# A nanobody against the beta subunit of a Legionella malonate decarboxylase

A surface that mixes greasy side chains, exposed backbone and scattered charges poses a chemical problem: a binder must cover the nonpolar parts while replacing the hydrogen bonds that polar groups lose on leaving water. The target here, the biotin-independent malonate decarboxylase subunit beta of Legionella sp. PC997, offered such a surface. All structures and binding effects below were calculated, and none was measured.

Target sequence: MILLIDSGGVRLHEANAGELAISEIIRALFEARHHGITTIGVVCGRNGAFGGMGIISACLDYLVINEVGRIGVSGPEVIQAVAGIKAFNSQDRALVWRVYGGKTRYLQDIAQSYVGSNVVAIRSELIAGLDKCTPLDLNSIKQKHNLLKKRVQETQGYQEEGAYLNKVAPKYAATLFDMNEEEFLNAAKSIKS

Starting nanobody: QVQLVESGGGSVQAGGSLRLSCAASGRYFSFYNMAWFRQAPGKERENVAVILAFDGFTYYAESVKGRFTISRDNAKNTVYLQMNSLKPEDTAVYYCAAFGNGYGGYGPEDLVQYWGQGTQVTVSS

Modelled complex:
């Protein structure tokens, strides 16, 4: 099963109904995995995967993202409205992609594949993802949980959006978001060990 | 429904430290961005710090940057505020807040889905 995800989130007055629908979708996805159905997501559209779709994306077996893709819970405007423009400027595109973008989500192991915007490259990664999917078992769940826990612990307490990168990849922190796909993937091999 | 309960408030001398905790009950804590707000007497409630749901990126008000640290533990459904180098102007009621995956709204009162009851922090000179 392949999900092409391009969603901006839920409206605030529908949040409780949206949460129940998200829970039902997640339960169905885990049931599908239990029956041997591989779930693969693609977040390559300009609207990204926000809100419930951001959470659902993280629950898939394999997630493909590109340079355009963004994944999160709240959109940049919501963060600015709560934290203030001095803390987070939602009009700063470079900041927005450093926080939500495909390079960051790949480094965090939220997305398993980072690919170019080329449709042929996206299709090739979908086919490869079917072979690379880790079965839903206790060991693979524990390994992914421990890795994601480590990534979250490494970023906590930093005041700047780039602090994660400065900690995990100080050699590349100034240049990473200017790299092309090939340069980034080569750097990421070094960063992710 | 999520319920938020703050603890760790109290009185401290200027230059001291306090650690606030916010225990969340209910489902889906890991889906929410978390924040601390404060309200001094006669002032509007203001954001102090934000921590994002996915990866724990943090953002701070300029007045507390470098002194306060927000953190979260999704396994314990808890968010923390470590407050160091406290000043008398930090005296306020501190509120834990959860804000989520919605669009729209007009400032924190519309965007925050759940508020705690607050905990008093008093910093004497």
């Amino acid at each position: 099963m392949i999900l092409l995800i391009d969603s901006g989130g839920v409206r605030l007055h529908e949040a409780n109904a949206g949460e129940l629908a998200i829970s039902e979708i997640i339960r169905a996805l885990f049931e599908a995995r239990h029956h041997g159905i591989t779930t693969i997501g693609v977040v390559c559209g300009r609207n990204g995967a926000f809100g419930g779709m951001g959470i659902i994306s993280a629950c898939l077996d394999y997630l493909v993202i590109n340079e355009v893709g963004r994944i999160g819970v709240s959109g940049p405007e919501v963060i600015q409205a709560v934290a203030g423009i001095k803390a987070f400027n939602s009009q700063d595109r470079a900041l927005v992609w450093r926080v939500y973008g495909g390079k960051t989500r790949y480094l965090q192991d939220i997305a398993q594949s980072y690919v170019g915007s080329n449709v042929v490259a996206i299709r090739s990664e979908l086919i490869a993802g079917l072979d690379k999917c880790t079965p839903l078992d206790l060991n693979s769940i524990k390994q992914k949980h421990n890795l994601l826990k480590k990534r979250v612990q490494e970023t906590q307490g930093y005041q700047e959006e780039g602090a994660y990168l400065n900690k995990v990849a100080p050699k590349y922190a100034a240049t990473l978001f200017d790299m092309n796909e090939e340069e980034f993937l080569n750097a990421a091999k070094s960063i992710k060990s | 429904q999520v319920q938020l309960v703050e603890s760790g408030g109290g009185s401290v001398q200027a230059g001291g430290s306090l650690r606030l905790s916010c225990a969340a009950s209910g489902r889906y804590f890991s889906f929410y961005n978390m924040a601390w707000f404060r309200q001094a007497p006669g002032k509007e409630r203001e954001n102090v710090a934000v921590i994002l749901a996915f990866d724990g990126f943090t953002y701070y008000a300029e007045s507390v940057k470098g002194r306060f640290t927000i953190s979260r533990d999704n396994a314990k459904n808890t968010v923390y505020l470590q407050m160091n180098s406290l000043k008398p102007e930090d005296t306020a009621v501190y509120y834990c807040a959860a804000f989520g995956n919605g669009y729209g709204g007009y400032g924190p009162e519309d965007l925050v889905q759940y508020w705690g009851q607050g905990t008093q922090v008093t910093v004497s000179s």

Numbering is sequential along each chain rather than by an antibody scheme. Each round made substitutions in the parent, the best nanobody up to that point.

## Round 1: F to T at position 57, N to K at position 101

Predicted affinity was lower, and the starting design remained the parent. In CDR2, F57 had rested against target V99, T104, T155 and Y164, while N101 in CDR3 had touched target V73. The variant could not be placed reliably, and neither substitution could be blamed alone.

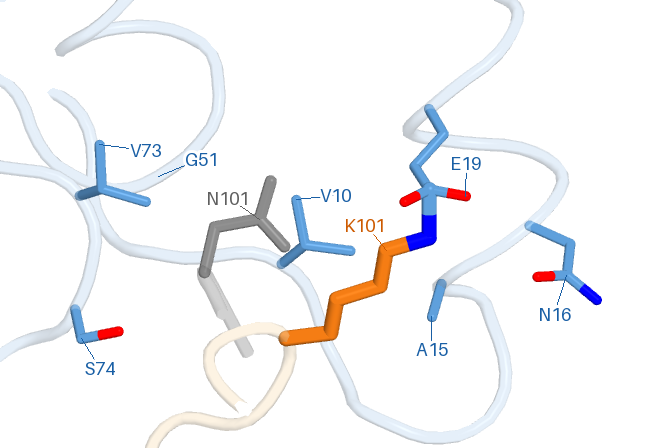
N to K at position 101, with the old side chain gray, the new one orange and target residues, including G51, V73 and S74, blue. The close-ups each come from a single predicted structure, whose polar contacts are dashed; some don't hold up in repeat predictions, and the text doesn't count them.

## Round 2: F to L at position 99

Computed binding went down, so the parent stayed. The CDR3 phenylalanine had covered a hydrophobic patch formed by target V78, I79 and V82. Leucine offers less surface and may have anchored this design less well, though no dependable pose emerged to show it.

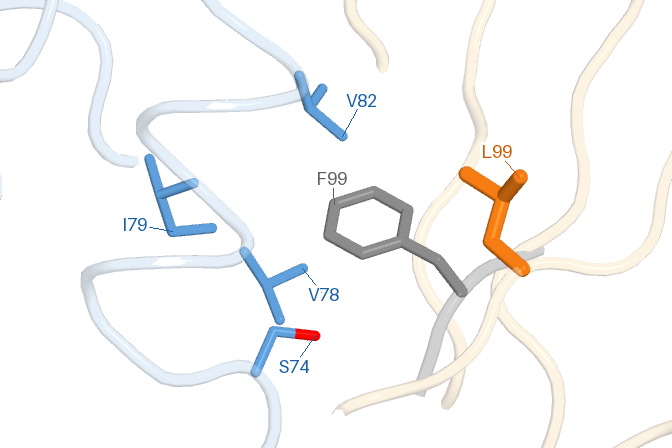
F to L at position 99, with target S74, V78, I79 and V82.

## Round 3: G to H at position 102

The modelled interface improved, and this variant became the parent. Glycine in CDR3 had only grazed target V10, L12 and V78, whereas histidine lay against L12 and A15. That added contact may have helped, as may a new salt bridge between framework K65 and target E160.

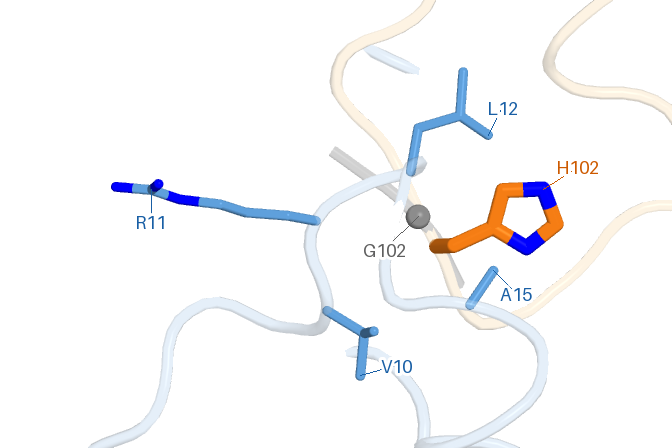
G to H at position 102, with target V10, L12 and A15.

## Round 4: Y to K at position 32, G to L at position 100

Predicted affinity was much lower, and both substitutions were dropped. In CDR1, lysine replaced tyrosine's hydrogen bond to target E19 with a salt bridge. Binder G100 had bonded to target S74 through its backbone; leucine lost that bond and made only glancing contacts. Either change could have been costly, and the new charge pair did not rescue the combination.

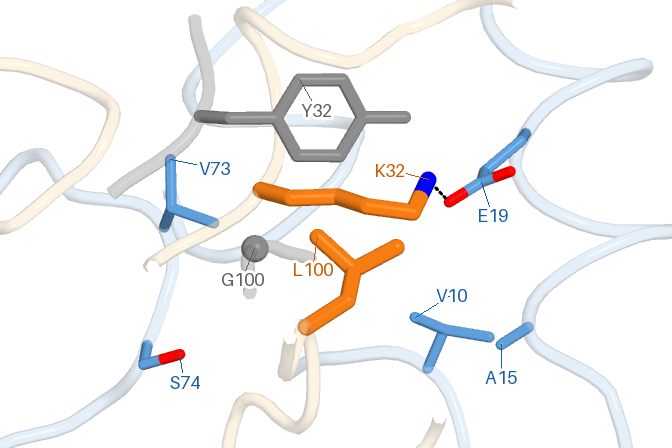
Y to K at position 32 and G to L at position 100, with target E19, V73 and S74.

## Round 5: F to M at position 57

This substitution was expected to reduce affinity and was not kept. The ring had contacted target V99, T104, E161 and Y164, but methionine retained only E161. Binder T58 and Y59 also lost hydrogen bonds, suggesting that the rigid ring helped seat this stretch of CDR2.

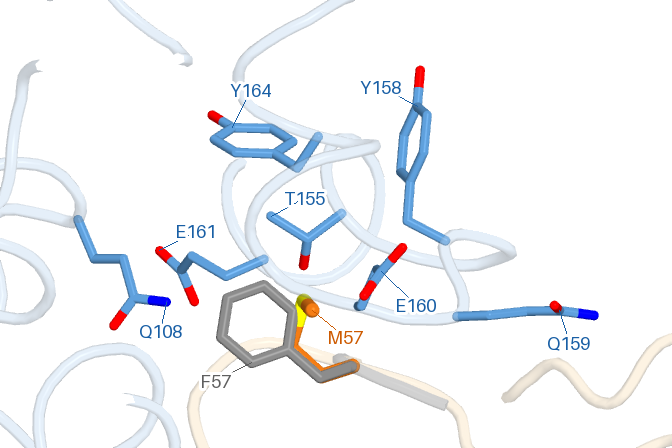
F to M at position 57, with target Q159, E160, E161 and Y164.

## Round 6: Y to D at position 32, D to S at position 110

Predicted binding was reduced, leaving the parent in place. Aspartate lost the hydrogen bond to target E19, a residue whose negative charge it shares. Binder D110 in CDR3 had scarcely reached target L12, and serine made no lasting contact. The pose shifted and binder F31 left target I55, but the two substitutions' effects could not be separated.

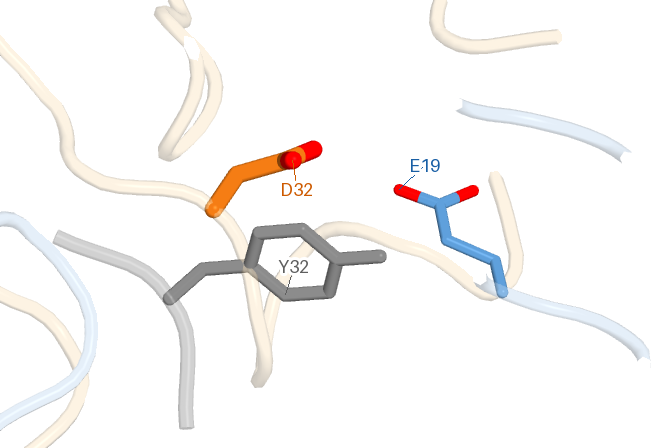
Y to D at position 32, with target E19.

## Round 7: Y to N at position 32

The modelled interface deteriorated, and tyrosine was retained. Asparagine can donate hydrogen bonds, yet it kept no stable contact with target E19 or any other target residue. It was probably too short to stand in for the tyrosine.

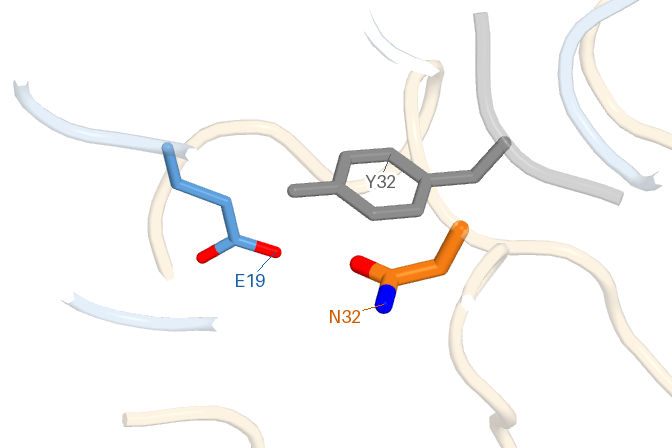
Y to N at position 32, with target E19.

## Round 8: F to W at position 57, Y to T at position 103

Computed binding fell sharply, and the pair was discarded. Binder F57 had fitted against target V99, T104, E161 and Y164. In CDR3, Y103 had covered target G8, G9 and V78 and bonded to the backbone of G8, V10 and L12. With no trustworthy pose, crowding by tryptophan and loss of the tyrosine ring both remained possible causes.

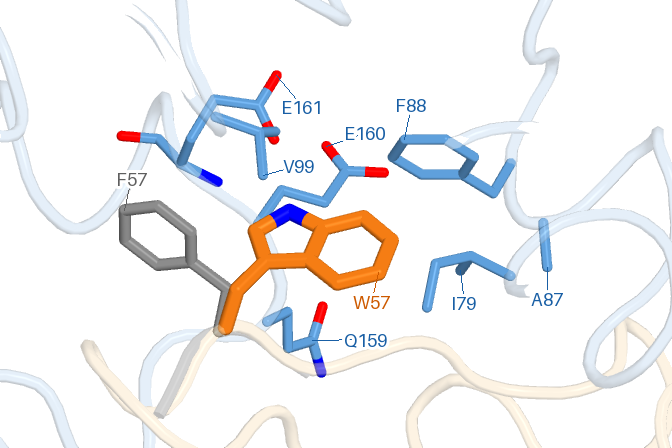
F to W at position 57, with the variant overlaid on the parent's pose near target F88, V99 and E161.

## Round 9: N to D at position 33

Predicted affinity was higher, and the variant became the parent. The CDR1 asparagine had made a hydrogen bond to target S74. Aspartate kept it, added one to the S74 backbone and touched target V73, although binder G100 lost its own bond to S74. A carboxylate can accept from both a hydroxyl and a backbone NH, which plausibly explained the gain.

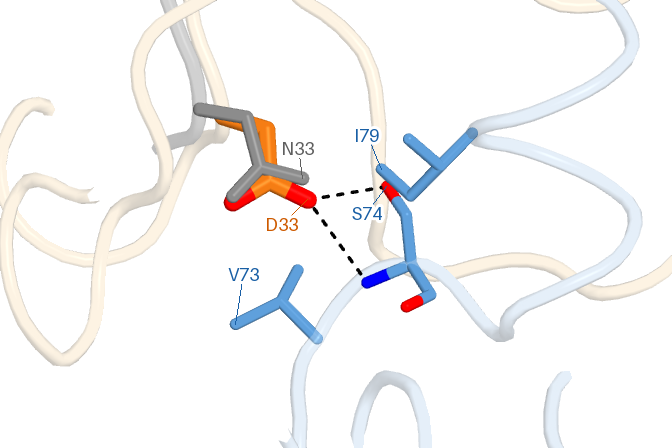
N to D at position 33, with target V73, S74 and I79.

## Round 10: F to L at position 99

In the parent carrying D33 and H102, predicted binding was essentially unchanged, and the substitution was not adopted. Phenylalanine had contacted target S74, V78, I79 and V82, while leucine reached only V82. Binder G100 regained its bond to target S74 and D33 settled against that serine, perhaps offsetting the loss.

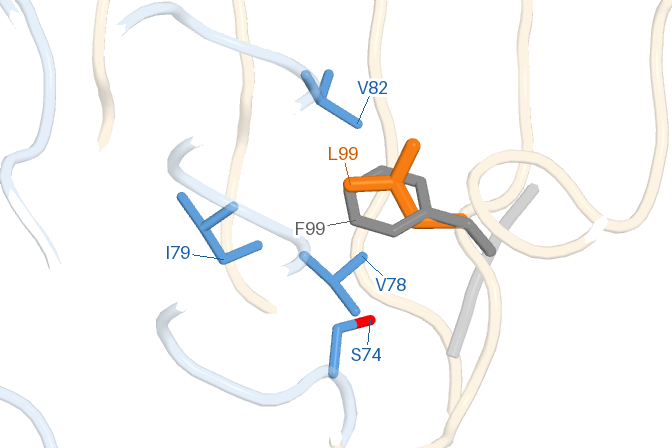
F to L at position 99, with target S74, V78, I79 and V82.

## Round 11: F to L at position 99, H to G at position 102

Computed binding went up, and both substitutions were carried forward. Leucine again kept only target V82, and glycine gave up histidine's packing on target L12. Binder G100 bonded to target S74, as in round 10, and N101 now also reached target G51.

This variant differed from that of round 10 only at position 102, so glycine appeared preferable alongside L99, perhaps by letting CDR3 settle. It differed from that of round 2 only at position 33, which again pointed to the value of D33.

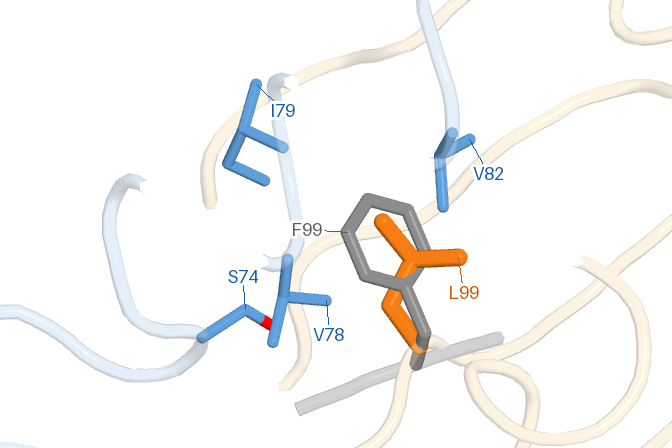
F to L at position 99, with target S74, V78, I79 and V82.

## Round 12: G to W at position 102

Predicted binding was greatly reduced, so glycine stayed. Despite its size, tryptophan only brushed target V10 and L12, which glycine had already done, and binder Y103 lost contact with target G9. Since histidine had once helped here, the larger ring may have exceeded what the loop could accommodate.

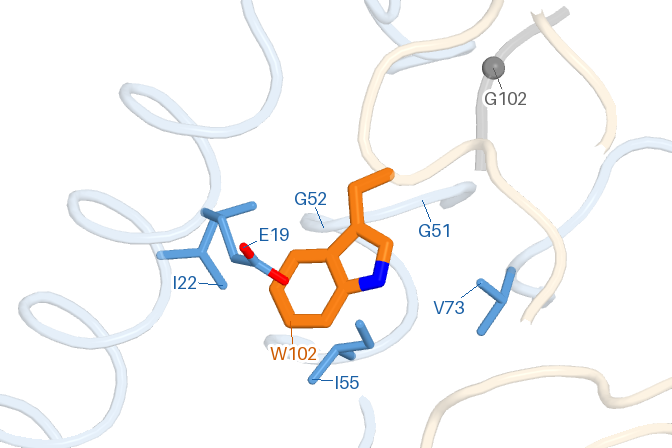
G to W at position 102, with the parent overlaid on the new pose near target E19, I22, G51 and I55.

## Round 13: L to R at position 52, F to L at position 54

These CDR2 substitutions were expected to reduce affinity, and neither was retained. Binder L52 had packed against target I79 and Y100, whereas arginine brought a positive charge near target R105. Binder F54 had nestled among target G54, A58, I71, G72, V73, R105 and I110, of which leucine kept just G72 and V73. Both repulsion and poorer filling could have contributed.

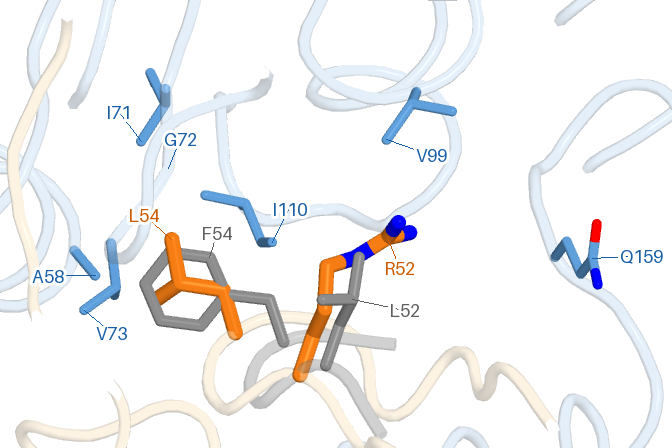
L to R at position 52 and F to L at position 54, with target A58, I71, G72, V73 and I110.

## Round 14: L to Y at position 52

The modelled interface deteriorated markedly, and the parent stood. The nanobody adopted a different pose, with tyrosine against target R46 instead of I79 and Y100. The original space probably suited a compact nonpolar side chain.

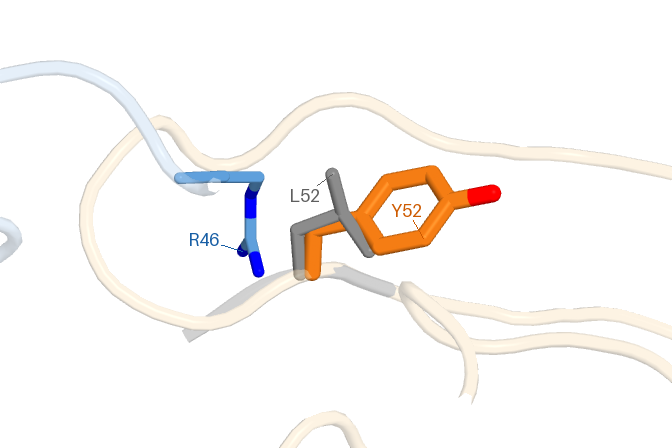
L to Y at position 52, with the parent overlaid on the new pose near target R46.

## Round 15: G to R at position 104

Predicted affinity was lower, and arginine was rejected. Neither residue at this CDR3 position held a steady contact with the target. Binder Y103 lost target G9 and binder D55 lost its bond to target Q108, so the effect seemed indirect, and the contacts left its cause unclear.

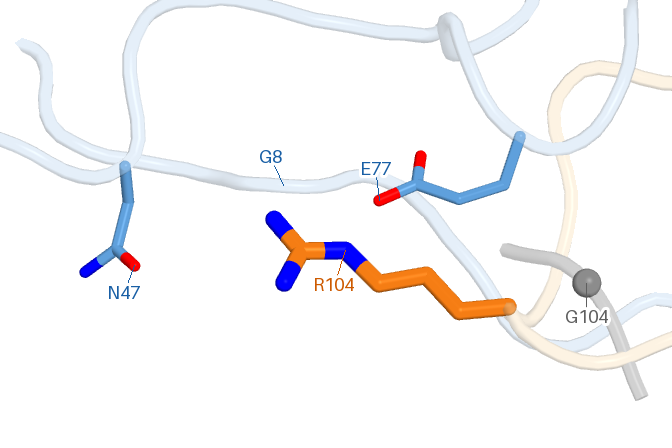
G to R at position 104, with target G8, N47 and E77.

## Round 16: Y to W at position 59

Computed binding dropped steeply, and the parent was kept. The CDR2 tyrosine had lain against target I79, A87, F88 and Q159 while bonding to the Q159 backbone. Tryptophan is bulkier and lacks the hydroxyl, either of which might have mattered, but the variant's placement was too uncertain to tell.

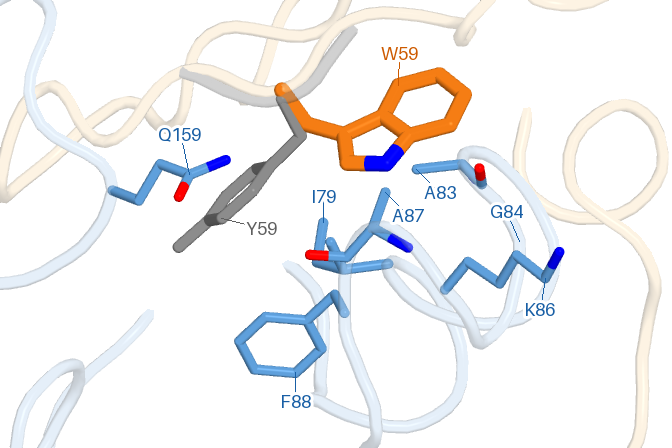
Y to W at position 59, with the variant overlaid on the parent's pose near target I79, A87, F88 and Q159.

## The resulting nanobody

The best design came from round 11. It differed from the start by N to D at position 33 and F to L at position 99, with position 102 restored to glycine. Its predicted affinity was much higher than the start's, and its interface was modelled with confidence.

Final sequence: QVQLVESGGGSVQAGGSLRLSCAASGRYFSFYDMAWFRQAPGKERENVAVILAFDGFTYYAESVKGRFTISRDNAKNTVYLQMNSLKPEDTAVYYCAALGNGYGGYGPEDLVQYWGQGTQVTVSS

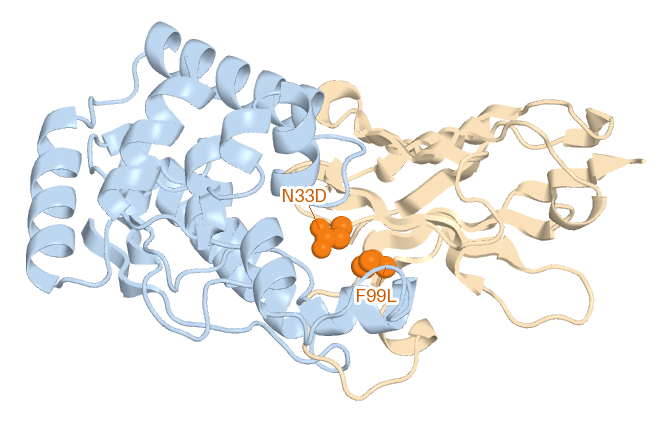
The whole final complex, with the target pale blue, the nanobody pale orange and side chains that differ from the start as orange spheres.

## What the target asks of a binder

The predictions favored a CDR2 with compact, nonpolar L52 against target I79 and Y100, and the original aromatic rings at positions 57 and 59. Binder F54 filled the pocket around target I71 and V73, and D55 paired with target R105, though neither was tested alone.

In CDR1, they favored tyrosine at position 32 to reach target E19 and aspartate at position 33 to bond with target S74. In CDR3, L99 against target V82 did best together with D33 and G102, while G100 and Y103 supplied hydrogen bonds to target S74 and the G8–G9 backbone.

The calculations argued against short polar residues at binder position 32, tyrosine at 52, methionine at 57, tryptophan at 59 or 102 and arginine at 104. More tentatively, they disfavored positive charge near target R105. Positions 99 and 102 had to be judged together with the rest of the design.